The target is a GINS subunit domain-containing protein from a Desulfurococcaceae archaeon.

Target sequence: MFGEQMIKSLMDLATYYHELSPVKVAVFRDLGKLSIGESTELLSKGVEATIPFWLAELLSKDGSVEIKENTLETRDVAMALISEKGSGERDFTKLKPSFYPEARRLLSKVREASLKEPEAAVSLIKLESNLDDLIQYRLRKLTKIAVLSREEEADEYIDKVLIEEAVFLKTLKALISEWRWAVSGRK

Starting minibinder sequence: MKSREELLKTLQELAELLKDVRKRAFRVRFDGDGVIEVDSSKIDFSSTKEKVDRFLERFLEILDATS

A model of the two together, with the target as the first chain:
Amino acid sequence: MFGEQMIKSLMDLATYYHELSPVKVAVFRDLGKLSIGESTELLSKGVEATIPFWLAELLSKDGSVEIKENTLETRDVAMALISEKGSGERDFTKLKPSFYPEARRLLSKVREASLKEPEAAVSLIKLESNLDDLIQYRLRKLTKIAVLSREEEADEYIDKVLIEEAVFLKTLKALISEWRWAVSGRK
Amino acid sequence: MKSREELLKTLQELAELLKDVRKRAFRVRFDGDGVIEVDSSKIDFSSTKEKVDRFLERFLEILDATS
């Protein structure tokens, strides 16, 4: 119950945090004035602007802007999986802090496309497989660390993983300690 | 135990705050072919972002302290 609610709330927070985060775009069409916080920007053809990610993505769909910063693509997931497979049991591929919300968004986009185009169905299968495998590899490492490492050692991994994963690791370690106490009276 | 429940409550409140900012500040209206009107002016995400960042920096420390 507590761990499930914590993970869900973290995923919700991460999702909206990413959507609200500023991203650099090139503007291809006069779009008018946009007020973000206390600043106002004129979105004129030919300028670069910084706008919230959700708006950048919406405007990119009809060609009004182009996102100038790298966003997660299907090949990035595949490359991360290859790197994760090639690293040791206590090493993690460095992922963007926004990796999980971006992966969920990418998956949703490819799923929508697959309803309309046969080629997108192939891309969907590959993305789903690579993402599932990547998650599985990282979970196996996190679970092994949770079971085998001392509490002091687990802190060494916090900076190597995403915050969602750090919370998972600490929650799992706490549960394992409670289990050990219940069985033997020792943690 | 109580401080872990308070931590979860704070996390949930911050998530709802960001959700509300997303919903209220970023209404999009399509007005004919290719014209998009956006009203994003009412909620300051920068201040809210700082709250979230400070919470997350402390979050893992607070979680450890309640063990």

All structures and changes in binding described here are computational predictions, not measurements.

## Design 1: positions 2 and 66

The first design changes binder lysine 2 to threonine and threonine 66 to asparagine. Neither original residue keeps steady contact with the target. Judged against the starting binder, the initial incumbent, the variant's predicted hold is looser. It cannot be placed reliably on the target, and the contacts offer no explanation.

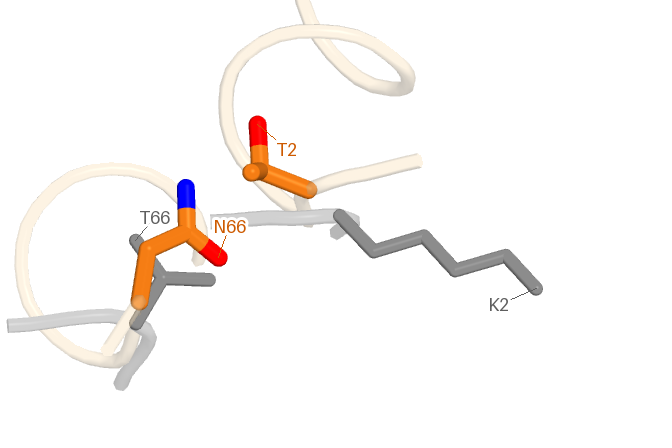
Lysine 2 to threonine and threonine 66 to asparagine, with old side chains gray and new ones orange; target residues, blue in close-ups, are too distant to appear. In every panel, a dashed line is a polar contact in that particular model; the text goes by what most predictions agree on, which may be fewer bonds.

## Design 2: positions 40 and 56

Serine 40 to leucine alters a strand residue that hydrogen-bonds to the backbone of target Ser35, while leucine 56 to tyrosine alters a second-helix residue resting against target Ile163. Introduced into the incumbent, the pair produces a large predicted loss in binding. No dependable pose emerges. Leucine cannot supply serine's hydrogen bond, and tyrosine may be too bulky, so either could be responsible.

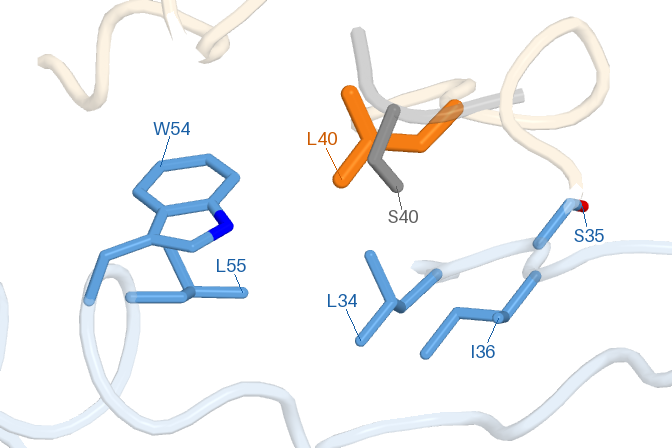
Serine 40 to leucine, with target Leu34, Ser35 and Ile36.

## Design 3: positions 60 and 63

Two second-helix substitutions come together: leucine 60 to phenylalanine and leucine 63 to tyrosine. The leucines touch target Ala166 and Lys170, respectively. The pair is expected to strengthen the complex greatly, and this design becomes the incumbent. Phe60 spreads across target Ile158, Ile163, Ala166, Val167 and Lys170, while Tyr63 keeps Lys170 and reaches Met6. The rings probably cover more of this largely nonpolar surface, although their separate contributions are unresolved.

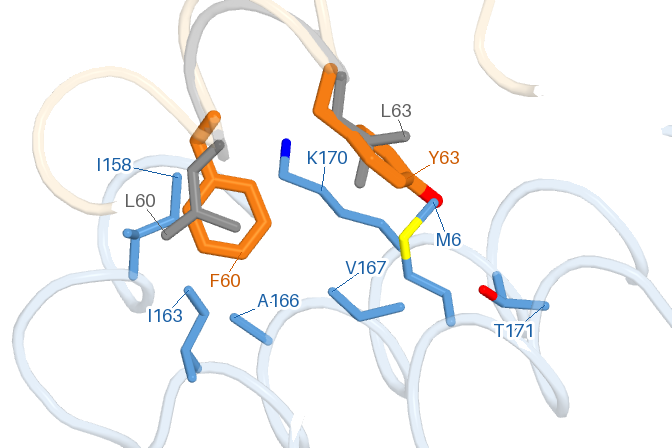
Leucine 60 to phenylalanine and leucine 63 to tyrosine, with target Met6, Ile158, Ile163, Ala166, Val167 and Lys170.

## Design 4: positions 44 and 56

Aspartate 44 to lysine reverses a charge in a loop with no lasting target contact. It accompanies leucine 56 to phenylalanine, at a residue now lying against target Leu13. Relative to the incumbent, the modelled hold is far looser, and the binder's placement becomes uncertain. Both aromatic replacements of Leu56 coincide with large losses, suggesting limited room, though neither is tested alone.

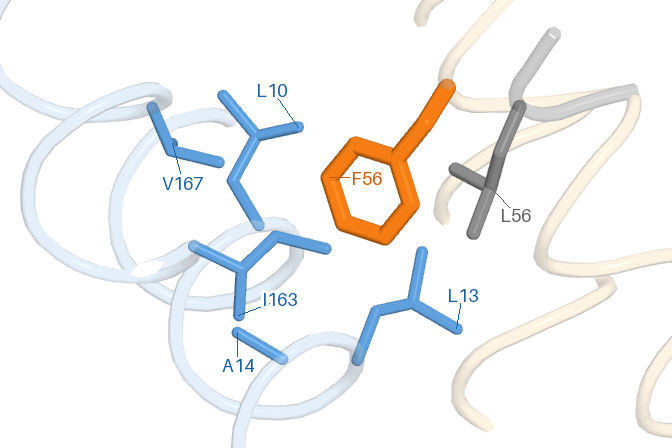
Leucine 56 to phenylalanine, with target Leu10, Leu13, Ile163 and Val167.

## Design 5: positions 18 and 63

This design combines leucine 18 to alanine with tyrosine 63 to phenylalanine. Leu18, on the first helix, nestles among target Leu13, Tyr16, Tyr17 and Leu20; Tyr63 meets target Met6 and Lys170. The substitutions produce a large predicted loss in binding, with no credible pose. Alanine would leave much of a hydrophobic contact unfilled, which seems the likelier cause, but the missing tyrosine hydroxyl may also matter.

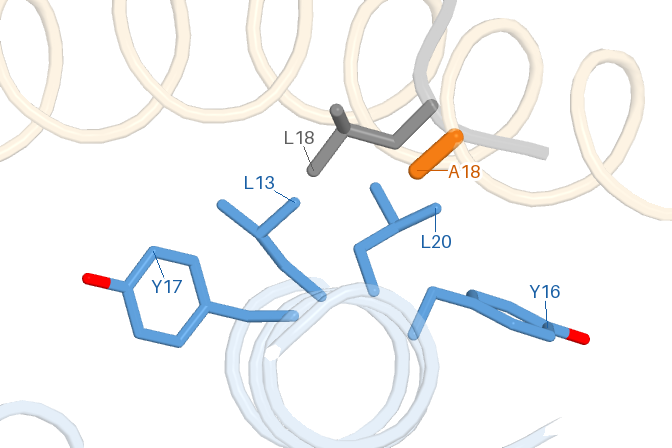
Leucine 18 to alanine, with target Leu13, Tyr16, Tyr17 and Leu20.

## Design 6: positions 4 and 5

Arginine 4 to tyrosine and glutamate 5 to lysine fall near the start of the first helix, where Arg4 leans on target Phe2 and Glu5 only grazes it. The pair is expected to weaken the complex severely. The resulting pose is too uncertain to interpret, and such peripheral contacts do not account for so large an effect.

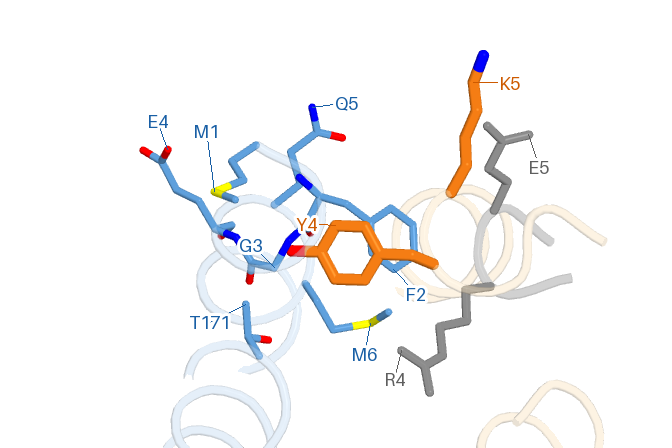
Arginine 4 to tyrosine and glutamate 5 to lysine, overlaid on the earlier pose, with target Phe2, Gln5 and Met6.

## Design 7: positions 15 and 49

Alanine 15 to valine enlarges a first-helix residue touching target Leu13, and lysine 49 to leucine removes a second-helix charge beside target Tyr17. Judged against the incumbent, the predicted hold is firmer, and both substitutions are carried forward. Val15 adds contact with target Asp12, Leu49 extends to target Leu20, and binder Tyr63 picks up target Val167. Fuller nonpolar packing along the target's first helix plausibly explains the gain, which cannot be assigned to either substitution alone.

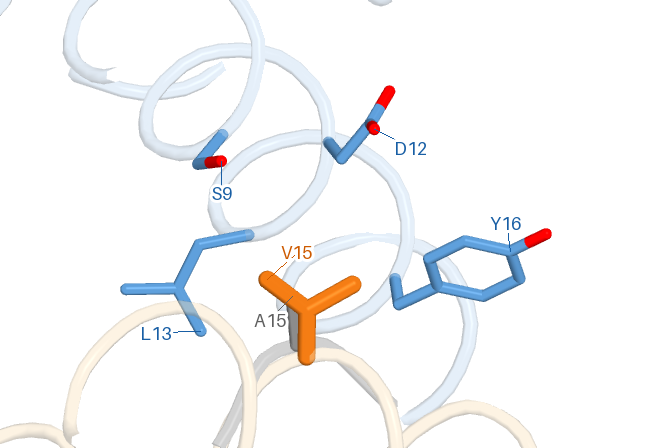
Alanine 15 to valine, with target Ser9, Asp12, Leu13 and Tyr16.

## Design 8: positions 26 and 56

Phenylalanine 26 to valine shrinks a strand residue lying against target Trp54, while leucine 56 to isoleucine reshapes the side chain next to target Leu13. Together they produce essentially no net change in predicted binding, so the incumbent stands. Val26 still reaches Trp54, and Ile56 touches both Leu13 and Ile163 of the target. Position 56 appears to accept an aliphatic side chain of leucine's size.

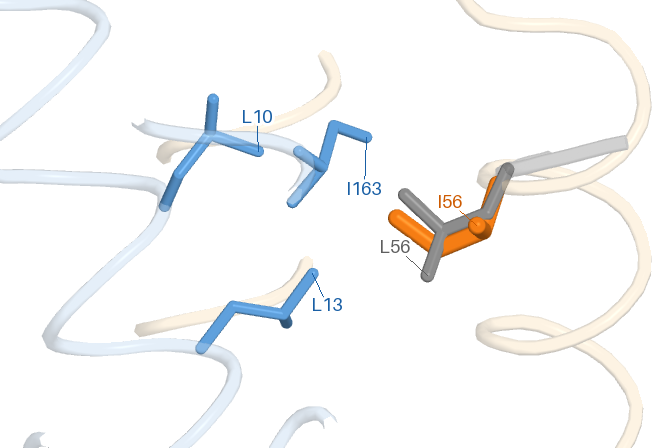
Leucine 56 to isoleucine, with target Leu10, Leu13 and Ile163.

## Design 9: positions 12 and 15

The substitutions are glutamine 12 to tyrosine and valine 15 to arginine. Gln12 skims target Gln5 and Ser9, and Val15 sits against target Asp12 and Leu13. The pair is expected to weaken the complex. Tyr12 finds no steady partner. Arg15 forms a salt bridge with target Asp12 and touches Tyr16, but both it and binder Leu11 lose target Leu13. An exposed ion pair may be poor compensation for that hydrophobic packing.

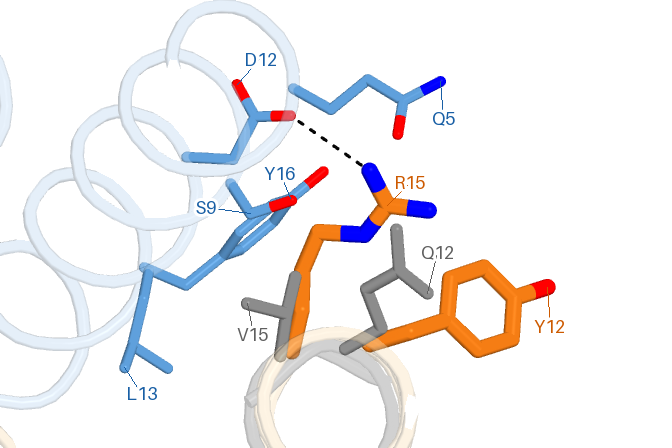
Glutamine 12 to tyrosine and valine 15 to arginine, with target Gln5, Ser9, Asp12, Leu13 and Tyr16.

## Design 10: positions 49 and 53

Leucine 49 to histidine is paired with aspartate 53 to leucine. Leu49 contacts target Tyr17 and Leu20, while Asp53 touches and hydrogen-bonds to the same tyrosine. Compared with the incumbent, the computed hold is much looser. His49 takes over hydrogen bonding to Tyr17 but loses Leu20, and Leu53 makes no lasting contact. The site seems to prefer the nonpolar residue at 49 and the polar partner at 53, although contacts also shift elsewhere.

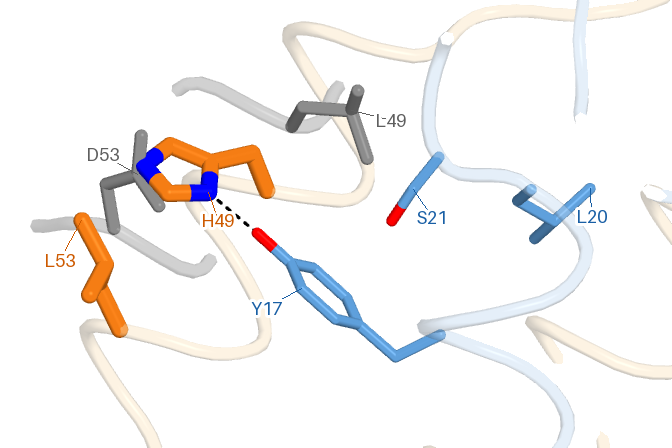
Leucine 49 to histidine and aspartate 53 to leucine, with target Tyr17, Leu20 and Ser21.

## Design 11: positions 28 and 59

Valine 28 to isoleucine lengthens a strand residue beside target Trp54. Phenylalanine 59 to histidine replaces a second-helix ring surrounded by target Met6, Leu10, Ile163 and Val167. Introduced into the incumbent, they produce a large predicted loss in binding and leave no trustworthy pose. The likelier cause is polar histidine in a hydrophobic pocket, though this pairing cannot establish that.

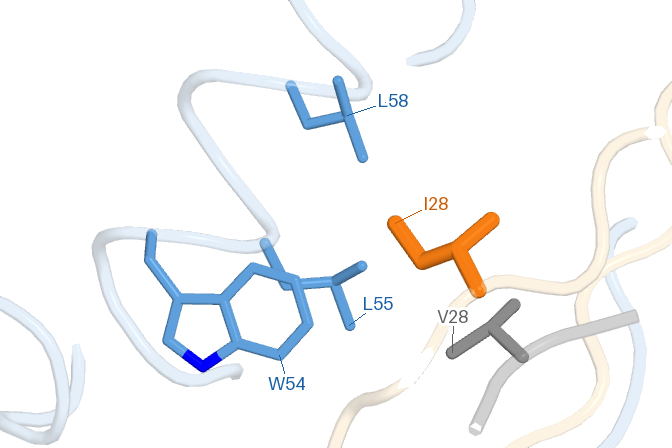
Valine 28 to isoleucine, with target Trp54, Leu55 and Leu58.

## Design 12: positions 8 and 60

Leucine 8 to methionine alters a contact with target Phe2, Gln5 and Met6. Phenylalanine 60 to leucine restores the starting residue where the ring spans target Ile158, Ile163, Ala166, Val167 and Lys170. The pair is expected to leave the complex about as stable, and the incumbent is retained. Met8 keeps the same partners. Leu60 gives up target Ile158 and Val167, while binder Tyr63 gains a hydrogen bond to target Thr171. The ring at 60 may therefore be dispensable alongside Tyr63, unless Met8 masks its loss.

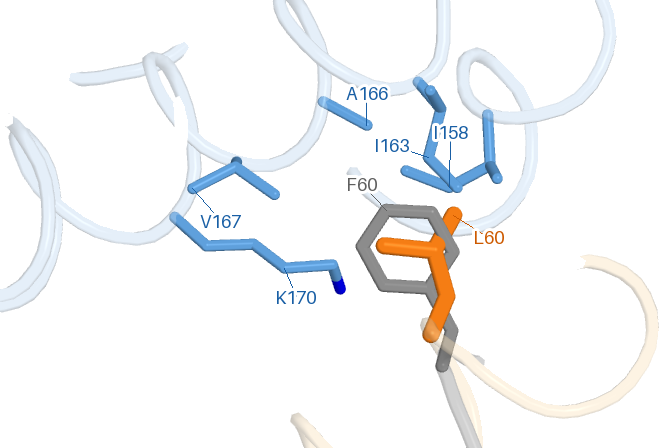
Phenylalanine 60 to leucine, with target Ile158, Ile163, Ala166, Val167 and Lys170.

## Design 13: position 59

Phenylalanine 59 to threonine is the sole substitution, at the ring seated among target Met6, Leu10, Ile163 and Val167. Against the incumbent, the predicted hold is far looser. Thr59 merely brushes target Val167, and binder Tyr63 loses its packing against target Met6 and Val167. The loss here belongs to position 59, probably because a small polar residue cannot fill the pocket or support the neighboring ring.

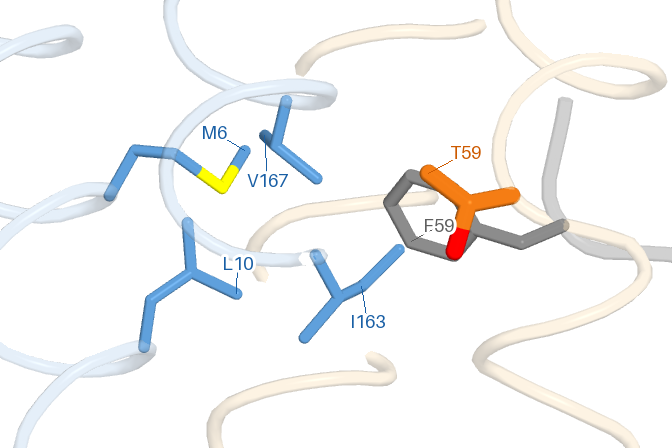
Phenylalanine 59 to threonine, with target Met6, Leu10, Ile163 and Val167.

## Design 14: positions 18 and 33

Leucine 18 to phenylalanine enlarges the residue lodged among target Leu13, Tyr16, Tyr17 and Leu20. Aspartate 33 to isoleucine changes a loop residue in marginal contact with target Asp30. The combination produces a large predicted loss in binding, without a well-defined pose. Taken with the alanine variant, this suggests that position 18 needs a side chain of about leucine's size, although both designs carry a second substitution.

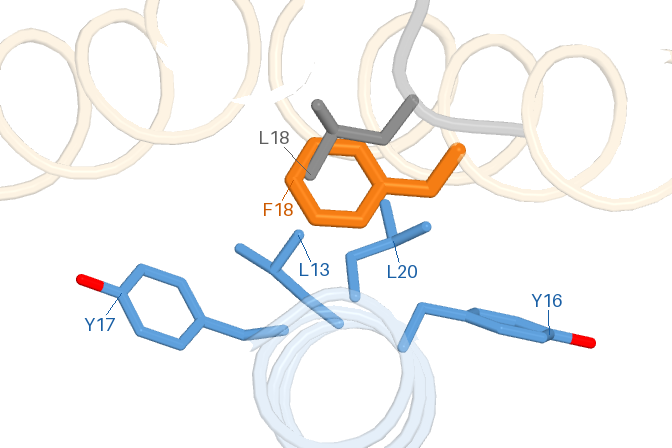
Leucine 18 to phenylalanine, with target Leu13, Tyr16, Tyr17 and Leu20.

## Design 15: positions 28 and 45

Valine 28 to isoleucine, beside target Trp54, now accompanies phenylalanine 45 to isoleucine, at a second-helix residue touching target Leu20 and Ile36. The pair is expected to leave binding roughly unchanged, and the incumbent remains. Ile28 adds target Leu55, whereas Ile45 keeps Ile36 but loses Leu20. The effects may be small or may cancel. Since Ile28 is tolerated here, His59 looks more responsible for the loss in design 11.

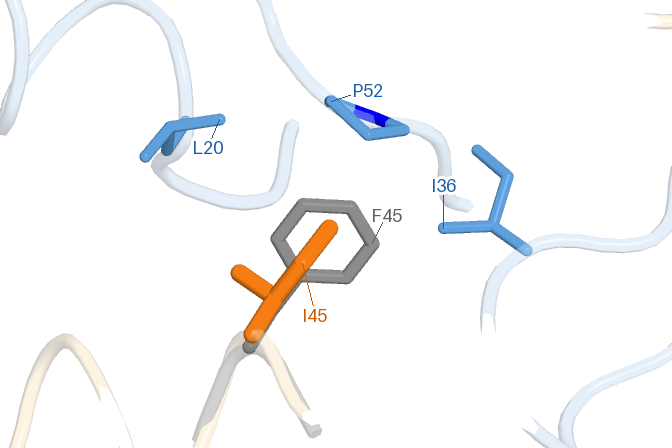
Phenylalanine 45 to isoleucine, with target Leu20, Ile36 and Pro52.

## Design 16: position 34

Glycine 34 to asparagine adds a side chain on the second strand, where the binder lightly touches target Asp30 and Leu31. Judged against the incumbent, the modelled hold is firmer, and the substitution is kept. Asn34 itself only skims target Arg29 and Asp62. However, binder Phe26 gains target Leu34, Pro52 and Leu55, while binder Val28, Ile36 and Val38 each shed some packing. The benefit may thus be indirect, arising from a reseating of the strands.

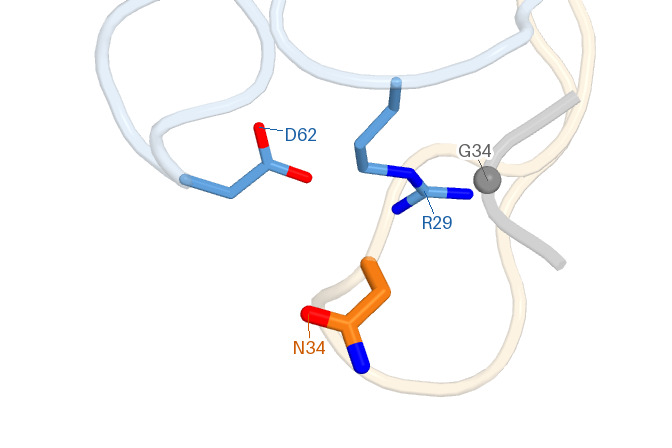
Glycine 34 to asparagine, with the earlier binder overlaid on the new pose beside target Arg29 and Asp62.

## What the target wants from a binder

Design 16 is the best overall, with a confidently modelled interface and far stronger predicted binding than the start. It carries Val15, Asn34, Leu49, Phe60 and Tyr63.

Final sequence: MKSREELLKTLQELVELLKDVRKRAFRVRFDGDNVIEVDSSKIDFSSTLEKVDRFLERFFEIYDATS

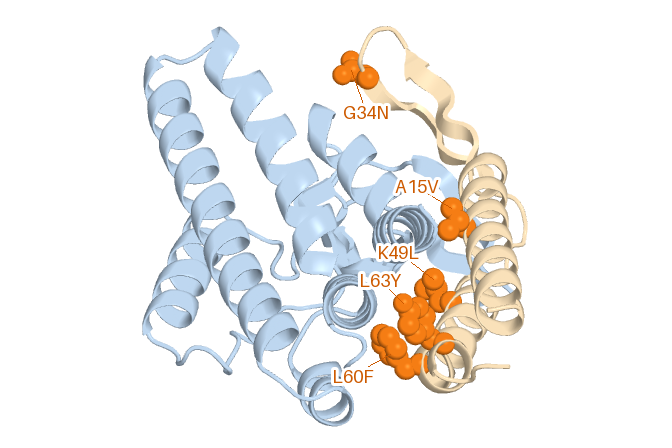
The final complex, with the target pale blue, the binder pale orange and side chains that differ from the start as orange spheres.

The predictions favor hydrophobic side chains matched in size to each part of the target. The clearest case is binder Phe59, filling the pocket of target Met6, Leu10, Ile163 and Val167. Beside it, they favor Tyr63 with phenylalanine or leucine at 60. Along the target's first helix, the preferred binder residues are Leu11, a compact valine at 15, leucines at 18 and 49, and leucine or isoleucine at 56, with Asp53 hydrogen-bonding to target Tyr17.

The binder's strands cover the nonpolar patch around target Trp54, where positions 26 and 28 appear to tolerate other hydrophobic residues. Asparagine is favored over glycine at 34, and Ser40 retains its hydrogen bond to the backbone of target Ser35.

The predictions discourage small or polar residues at 59 and, less certainly because the substitutions come in pairs, aromatic rings at 18 or 56, truncation at 18, and trading nonpolar packing at 15 or 49 for a salt bridge or hydrogen bond.